Engineer: The target is a protein containing the gp18 domain of the cyanophage Pam3 baseplate plug, and our sequence may cover just one domain. The binder is a 67-residue helical minibinder.

Target sequence: MEKMNQIVISALPFQEFSCVLDGQNCVIRLRQVAEYLFCDLMVEGVQIFAGRRCCVGTDINCYPTPLFSGRLFFVDTLGNSDPQYEGLNSRWILIYEEAGNAVTTAGN

Starting binder: QSLLERFDELIDEFKNAGSDKERSRIFKELQELRREIEAAFLNAPMSPAERAEEIRSIYKKMIELNN

Folding the sequences together gives this model.
Amino acid sequence: MEKMNQIVISALPFQEFSCVLDGQNCVIRLRQVAEYLFCDLMVEGVQIFAGRRCCVGTDINCYPTPLFSGRLFFVDTLGNSDPQYEGLNSRWILIYEEAGNAVTTAGN
Amino acid sequence: QSLLERFDELIDEFKNAGSDKERSRIFKELQELRREIEAAFLNAPMSPAERAEEIRSIYKKMIELNN
């Protein structure tokens, strides 16, 4: 079982792609609007969220749901700044981490 | 013992674990230690290139445990 994956993305102001997370077919859209990067997520054809602002230190999906129980988040390898499209997949990497088997309240 | 040395020890323990329950426990410890390391790096006297290399190494090691 996959516990953690880096989702490979591009340094583009707009992108949409498919990936498999926890055995589910997902579509992720990333779009840069001014200094903000926004994310849309669809899982098995169901939109889970749209227009979610990507911030470092906060999971993009906010909280687990039955259709999407893991953690989706950006890591700033150089500091603690929100992602910008020019640095996607270099300075900022997109991580998916599965929920695990035990109840946990660990930070991040 | 440094945080990075302890991290590598937990990686080895995960690889040598004998059960899924043990692997899940060790992975939880890795998640917690990763957070500690990232917090420590925010104020460490590291160049941006050094920090990026170490952060990527930590994430790569955890991702490789899937395979």

Where is the site?

Analyst: It spans the target's N-terminal segment through Q6, strand residues including V75, I95 and E97, and loops at T77 to N80 and around S90. The binder meets it with helices 2 and 3. Every structure and binding verdict here is a computed prediction, not a measurement.

Engineer: Binder F14, on helix 1, has no steady contact with the target. Is F14Q affinity-enhancing, affinity-reducing or affinity-neutral?

Analyst: Affinity-enhancing, by prediction, so this variant becomes the incumbent, the best design so far and the base for further changes. Q14 only grazes target M1, while binder K28 gains a salt bridge to target E2. The benefit may be indirect.

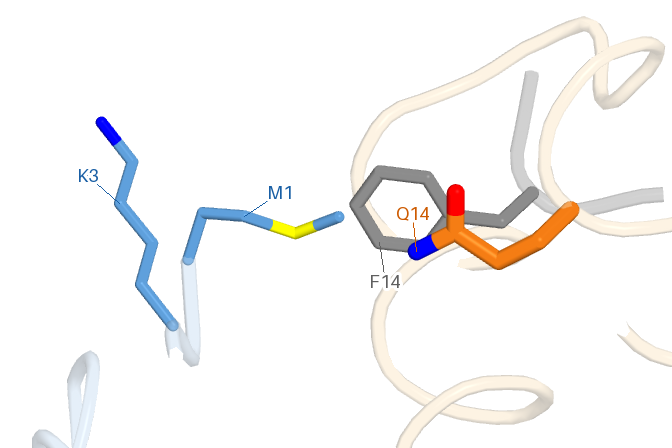
F14Q near target M1 and K3, with the old side chain in gray, the new one in orange and target residues in blue. In every panel, a dashed line is a polar contact in that particular model; the description keeps to bonds found in a majority of the models.

Engineer: Binder I63, on helix 3, rests against target M4, N5 and Q6. What's the likely effect of I63V?

Analyst: A large predicted loss in binding. V63 keeps target M4 and N5 but no longer reaches Q6, and among other shifts binder K28 loses its salt bridge. Valine is one carbon smaller and probably covers this strand less fully.

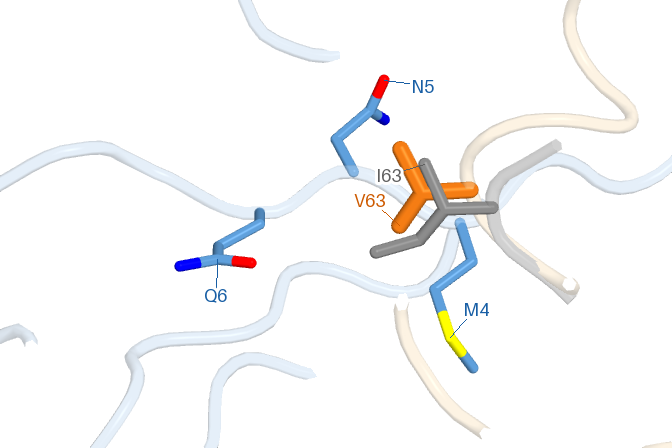
I63V beside target M4, N5 and Q6.

Engineer: Binder R51, on helix 3, hydrogen-bonds to the backbone of target D76, T77 and G79 and lies against L78 and G79. Does R51E weaken or strengthen the association?

Analyst: It is predicted to weaken it greatly, and no reliable bound arrangement emerges. Arginine can donate several hydrogen bonds to backbone carbonyls, which the shorter, negatively charged glutamate would probably repel.

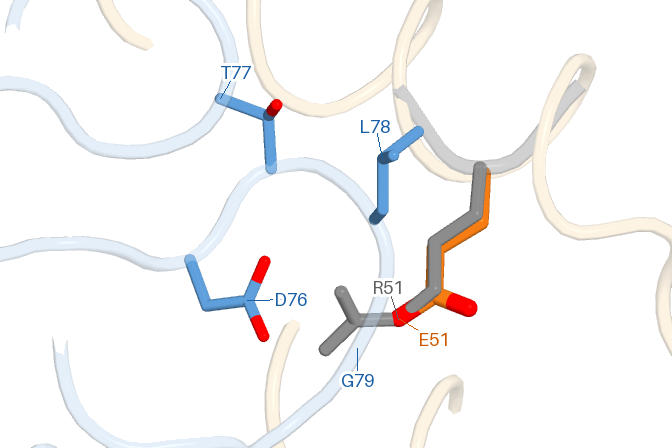
R51E laid onto the earlier design's pose, with target D76, T77, L78 and G79.

Engineer: Back to binder I63 and its contacts with target M4, N5 and Q6. How would you categorise I63E?

Analyst: Strongly affinity-reducing in the prediction, with no dependable placement of the binder. A charge pressed against target M4 would be costly to strip of water, so the position seems to need nonpolar character as well as size.

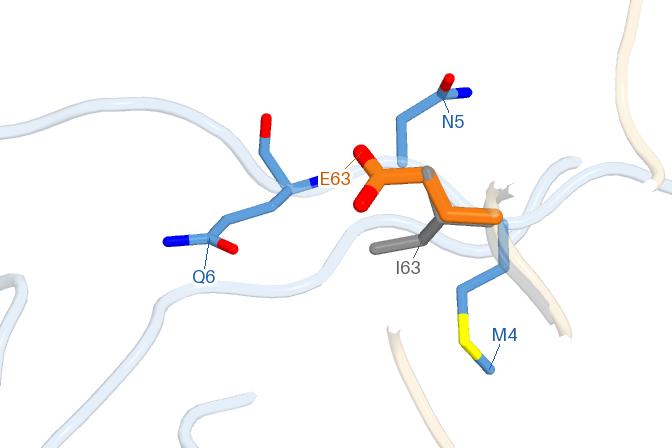
I63E overlaid on the earlier design's pose, with target M4, N5 and Q6.

Engineer: Binder Y59, on helix 3, sits against target M4, V75 and I95. What should I expect from Y59R?

Analyst: A large computed loss in binding, and the geometry of the complex becomes uncertain. Those target residues form a hydrophobic patch that plausibly suits an aromatic ring much better than a flexible, charged chain.

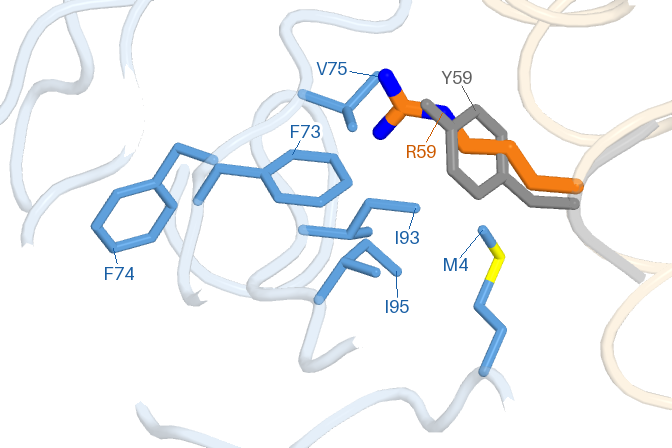
Y59R placed on the earlier design's pose, with target M4, F73, F74, V75, I93 and I95.

Engineer: On helix 2, binder Q31 touches target E97 and hydrogen-bonds to it. Does Q31H loosen or tighten the association?

Analyst: It loosens it sharply in the model. H31 keeps both interactions, but binder F27 loses target K3, binder R34 loses target M4, and the K28 salt bridge to the target goes. The rigid ring may shift how the whole helix sits.

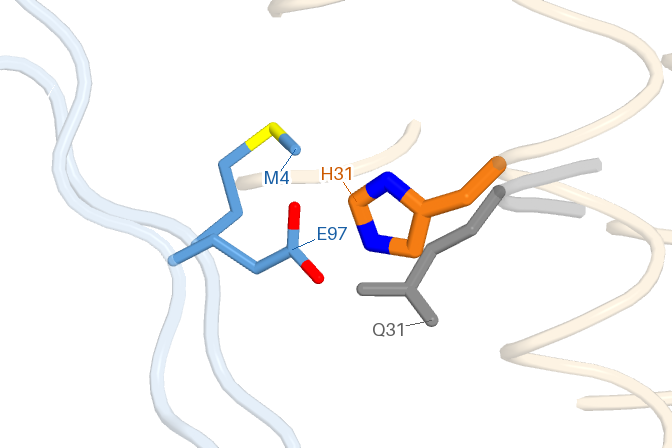
Q31H with target M4 and E97.

Engineer: Binder I55, on helix 3, leans on target T77. Which category does I55Y fall into?

Analyst: Predicted affinity-reducing, by a wide margin. There is no trustworthy pose to read contacts from, but tyrosine may simply be too bulky for the space beside that threonine.

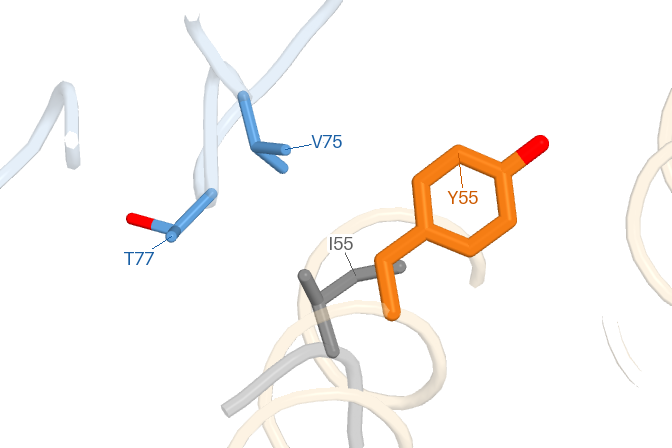
I55Y next to target V75 and T77.

Engineer: What's the likely effect of R51Q, replacing the binder arginine that bonds to the backbone of target D76, T77 and G79?

Analyst: Binding is expected to fall steeply, and the binder finds no convincing position. Glutamine is neutral and can donate hydrogen bonds, which suggests that arginine's reach, charge or multiple donors also matter.

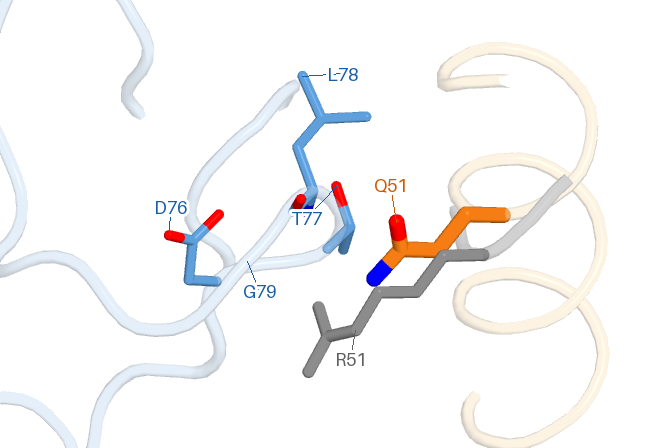
R51Q with target D76, T77, L78 and G79.

Engineer: R51N replaces the same arginine, with the same backbone bonds. Does it weaken or strengthen the association?

Analyst: It weakens the modelled association severely. N51 merely brushes target T77, and binder K28, R34 and L42 lose contacts with target E2, M4 and N80 respectively. Asparagine is probably too short to hold the loop.

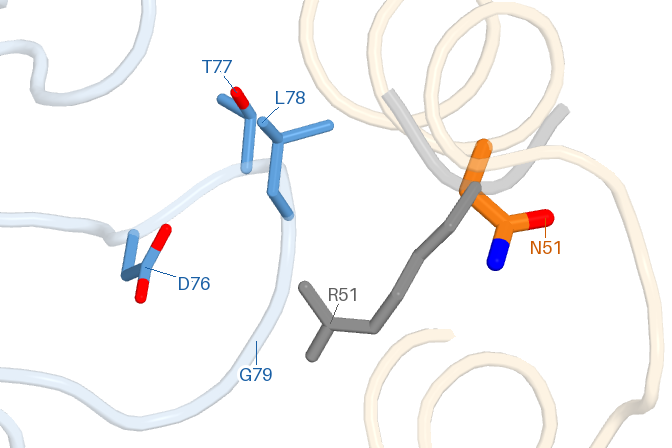
R51N alongside target D76, T77, L78 and G79.

Engineer: In the incumbent, binder R56 on helix 3 lies against target T77. Categorise R56T.

Analyst: Affinity-reducing, as computed. T56 makes only marginal contact with target T77, and binder R23 comes away from target M1. Threonine's shorter reach and poorer fit to a helix could both contribute.

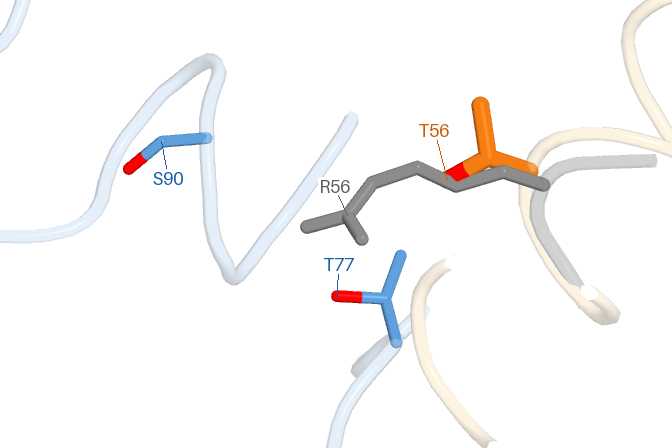
R56T with target T77 and S90.

Engineer: What is I55N likely to do, given that binder I55 rests on target T77?

Analyst: The prediction is a large loss in binding, without a well-defined complex. Asparagine is close to isoleucine in size but polar, so nonpolar contact with the threonine may matter as much as fit.

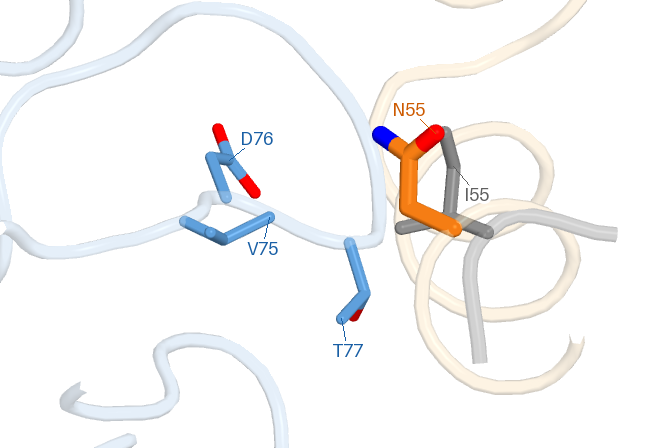
I55N laid onto the earlier design's pose, with target V75, D76 and T77.

Engineer: Binder F27, on helix 2, contacts target E2 and K3. Is the association weaker or stronger with F27Y?

Analyst: Stronger, the model predicts, and F14Q/F27Y becomes the incumbent. Y27 lies against target E2 and E97 and hydrogen-bonds to E97. The added hydroxyl suits a carboxylate and probably outweighs the losses, which include binder K28's salt bridge and binder R51's bond to target G79.

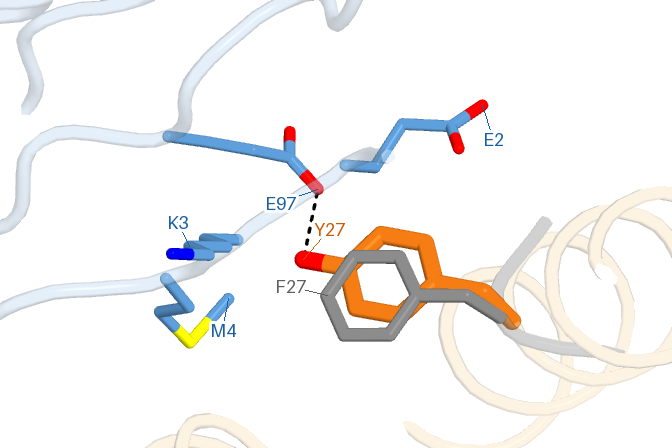
F27Y among target E2, K3, M4 and E97.

Engineer: Binder A52, on helix 3, sits against target T77. Is A52N enhancing, reducing or neutral for affinity?

Analyst: Heavily reducing, by prediction, with no credible docking. Alanine likely lets the helix approach the loop closely, leaving little room for a larger, polar group.

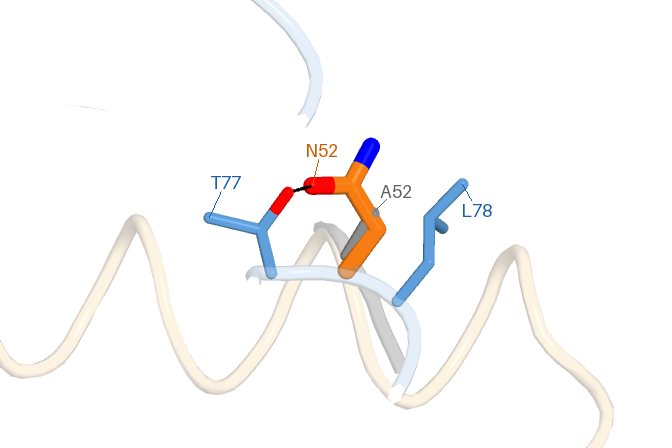
A52N beside target T77 and L78.

Engineer: In this incumbent, binder R56 hydrogen-bonds to the backbone of target S90. What's the likely effect of R56A?

Analyst: A large drop in predicted binding. A56 touches target T77 but cannot make the S90 bond. Binder L42, R51 and I63 each lose a contact, although binder R34 gains a salt bridge to target E97 and binder Y59 reaches target F73. The long arginine may help keep helix 3 seated.

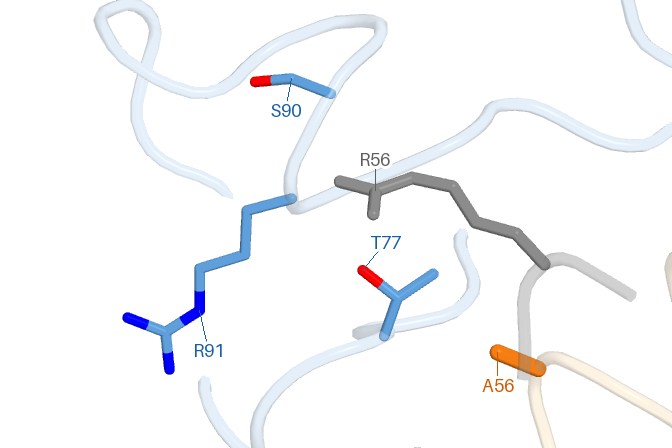
R56A with target T77, S90 and R91.

Engineer: Binder Y27 touches target E2 and E97 and hydrogen-bonds to the latter. Does Y27L weaken or strengthen the association?

Analyst: It is expected to weaken it a great deal. L27 contacts target M1 and E2 but leaves E97, and new bonds from binder R51 and A52 to the target backbone do not compensate. That points to the value of a ring carrying a hydroxyl.

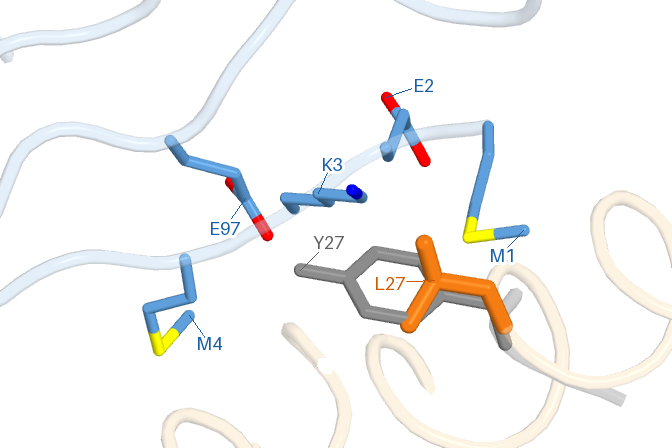
Y27L with target M1, E2, K3, M4 and E97.

Engineer: Take binder I55 again, on target T77. How would you class I55Q?

Analyst: As strongly affinity-reducing in the model, which cannot place the binder with any certainty. Together with tyrosine and asparagine, glutamine suggests that this spot needs a compact hydrophobic side chain.

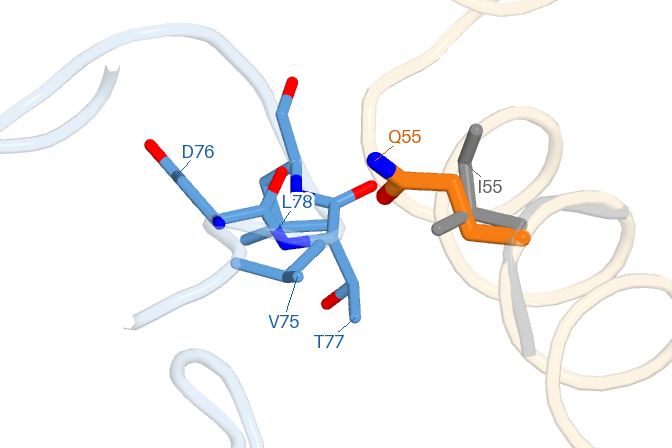
I55Q overlaid on the earlier design's pose, with target V75, D76, T77 and L78.

Engineer: What should follow from R56P, at the binder arginine that bonds to the backbone of target S90?

Analyst: A large predicted loss in binding, with no settled pose. Proline removes the long side chain, as threonine and alanine do, and probably also distorts helix 3 because it lacks a backbone NH.

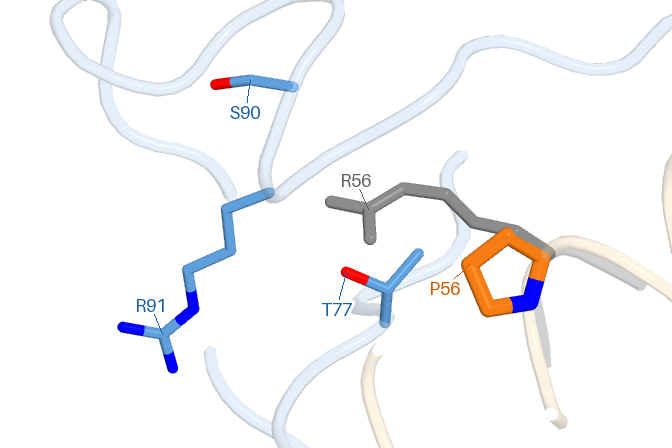
R56P placed on the earlier design's pose, with target T77, S90 and R91.

Engineer: Binder Q31 still hydrogen-bonds to target E97. Does Q31S weaken or strengthen the association?

Analyst: It strengthens the predicted association, so the change is kept. S31 hardly reaches target E97, and the contacts don't explain the gain. Given the histidine result, a small residue may fit better here, particularly with binder Y27 already bonded to that glutamate.

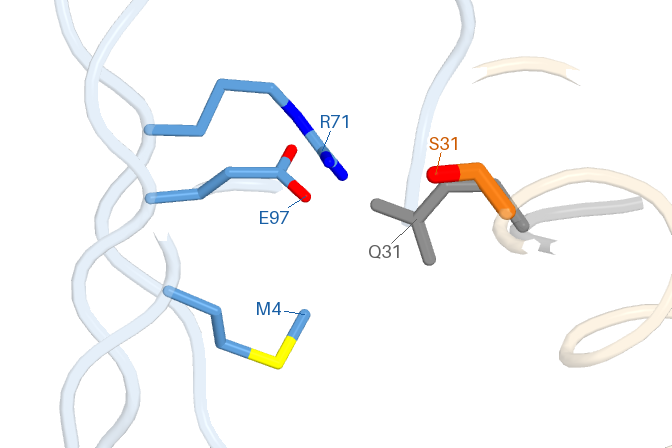
Q31S near target M4, R71 and E97.

Engineer: Which design is best overall?

Analyst: F14Q/F27Y/Q31S. Its predicted binding is far better than the starting design's, and its interface is modelled with confidence.

Final binder: QSLLERFDELIDEQKNAGSDKERSRIYKELSELRREIEAAFLNAPMSPAERAEEIRSIYKKMIELNN

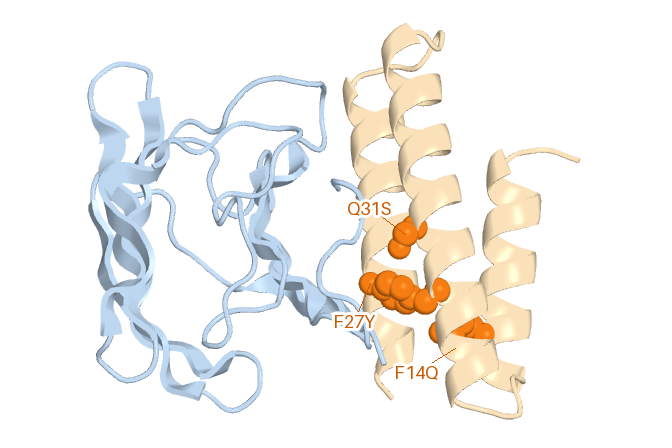
The whole final complex, with the target in pale blue, the binder in pale orange and the side chains changed by F14Q/F27Y/Q31S as orange spheres.

Engineer: So what does this target want from a binder?

Analyst: On helix 3, the predictions favor hydrophobic contacts supported by arginines that reach the target's backbone. They favor aromatic Y59 over target M4, V75 and I95, a full-sized isoleucine at 63 along target M4 to Q6, and small A52 and compact, nonpolar I55 against target T77. Binder R51 holds the target loop around L78 and G79, and binder R56 reaches target S90.

On helix 2 they favor tyrosine at 27, bonded to target E97, and, at least in its company, serine at 31. Glutamine at 14 on helix 1 is preferred too, though it scarcely meets the target.

They argue against shortening either arginine, putting a charge at 59 or 63, trimming 63 to valine, and adding bulk or polarity at 52 or 55. Leucine at 27, histidine at 31 and proline at 56 are also disfavored.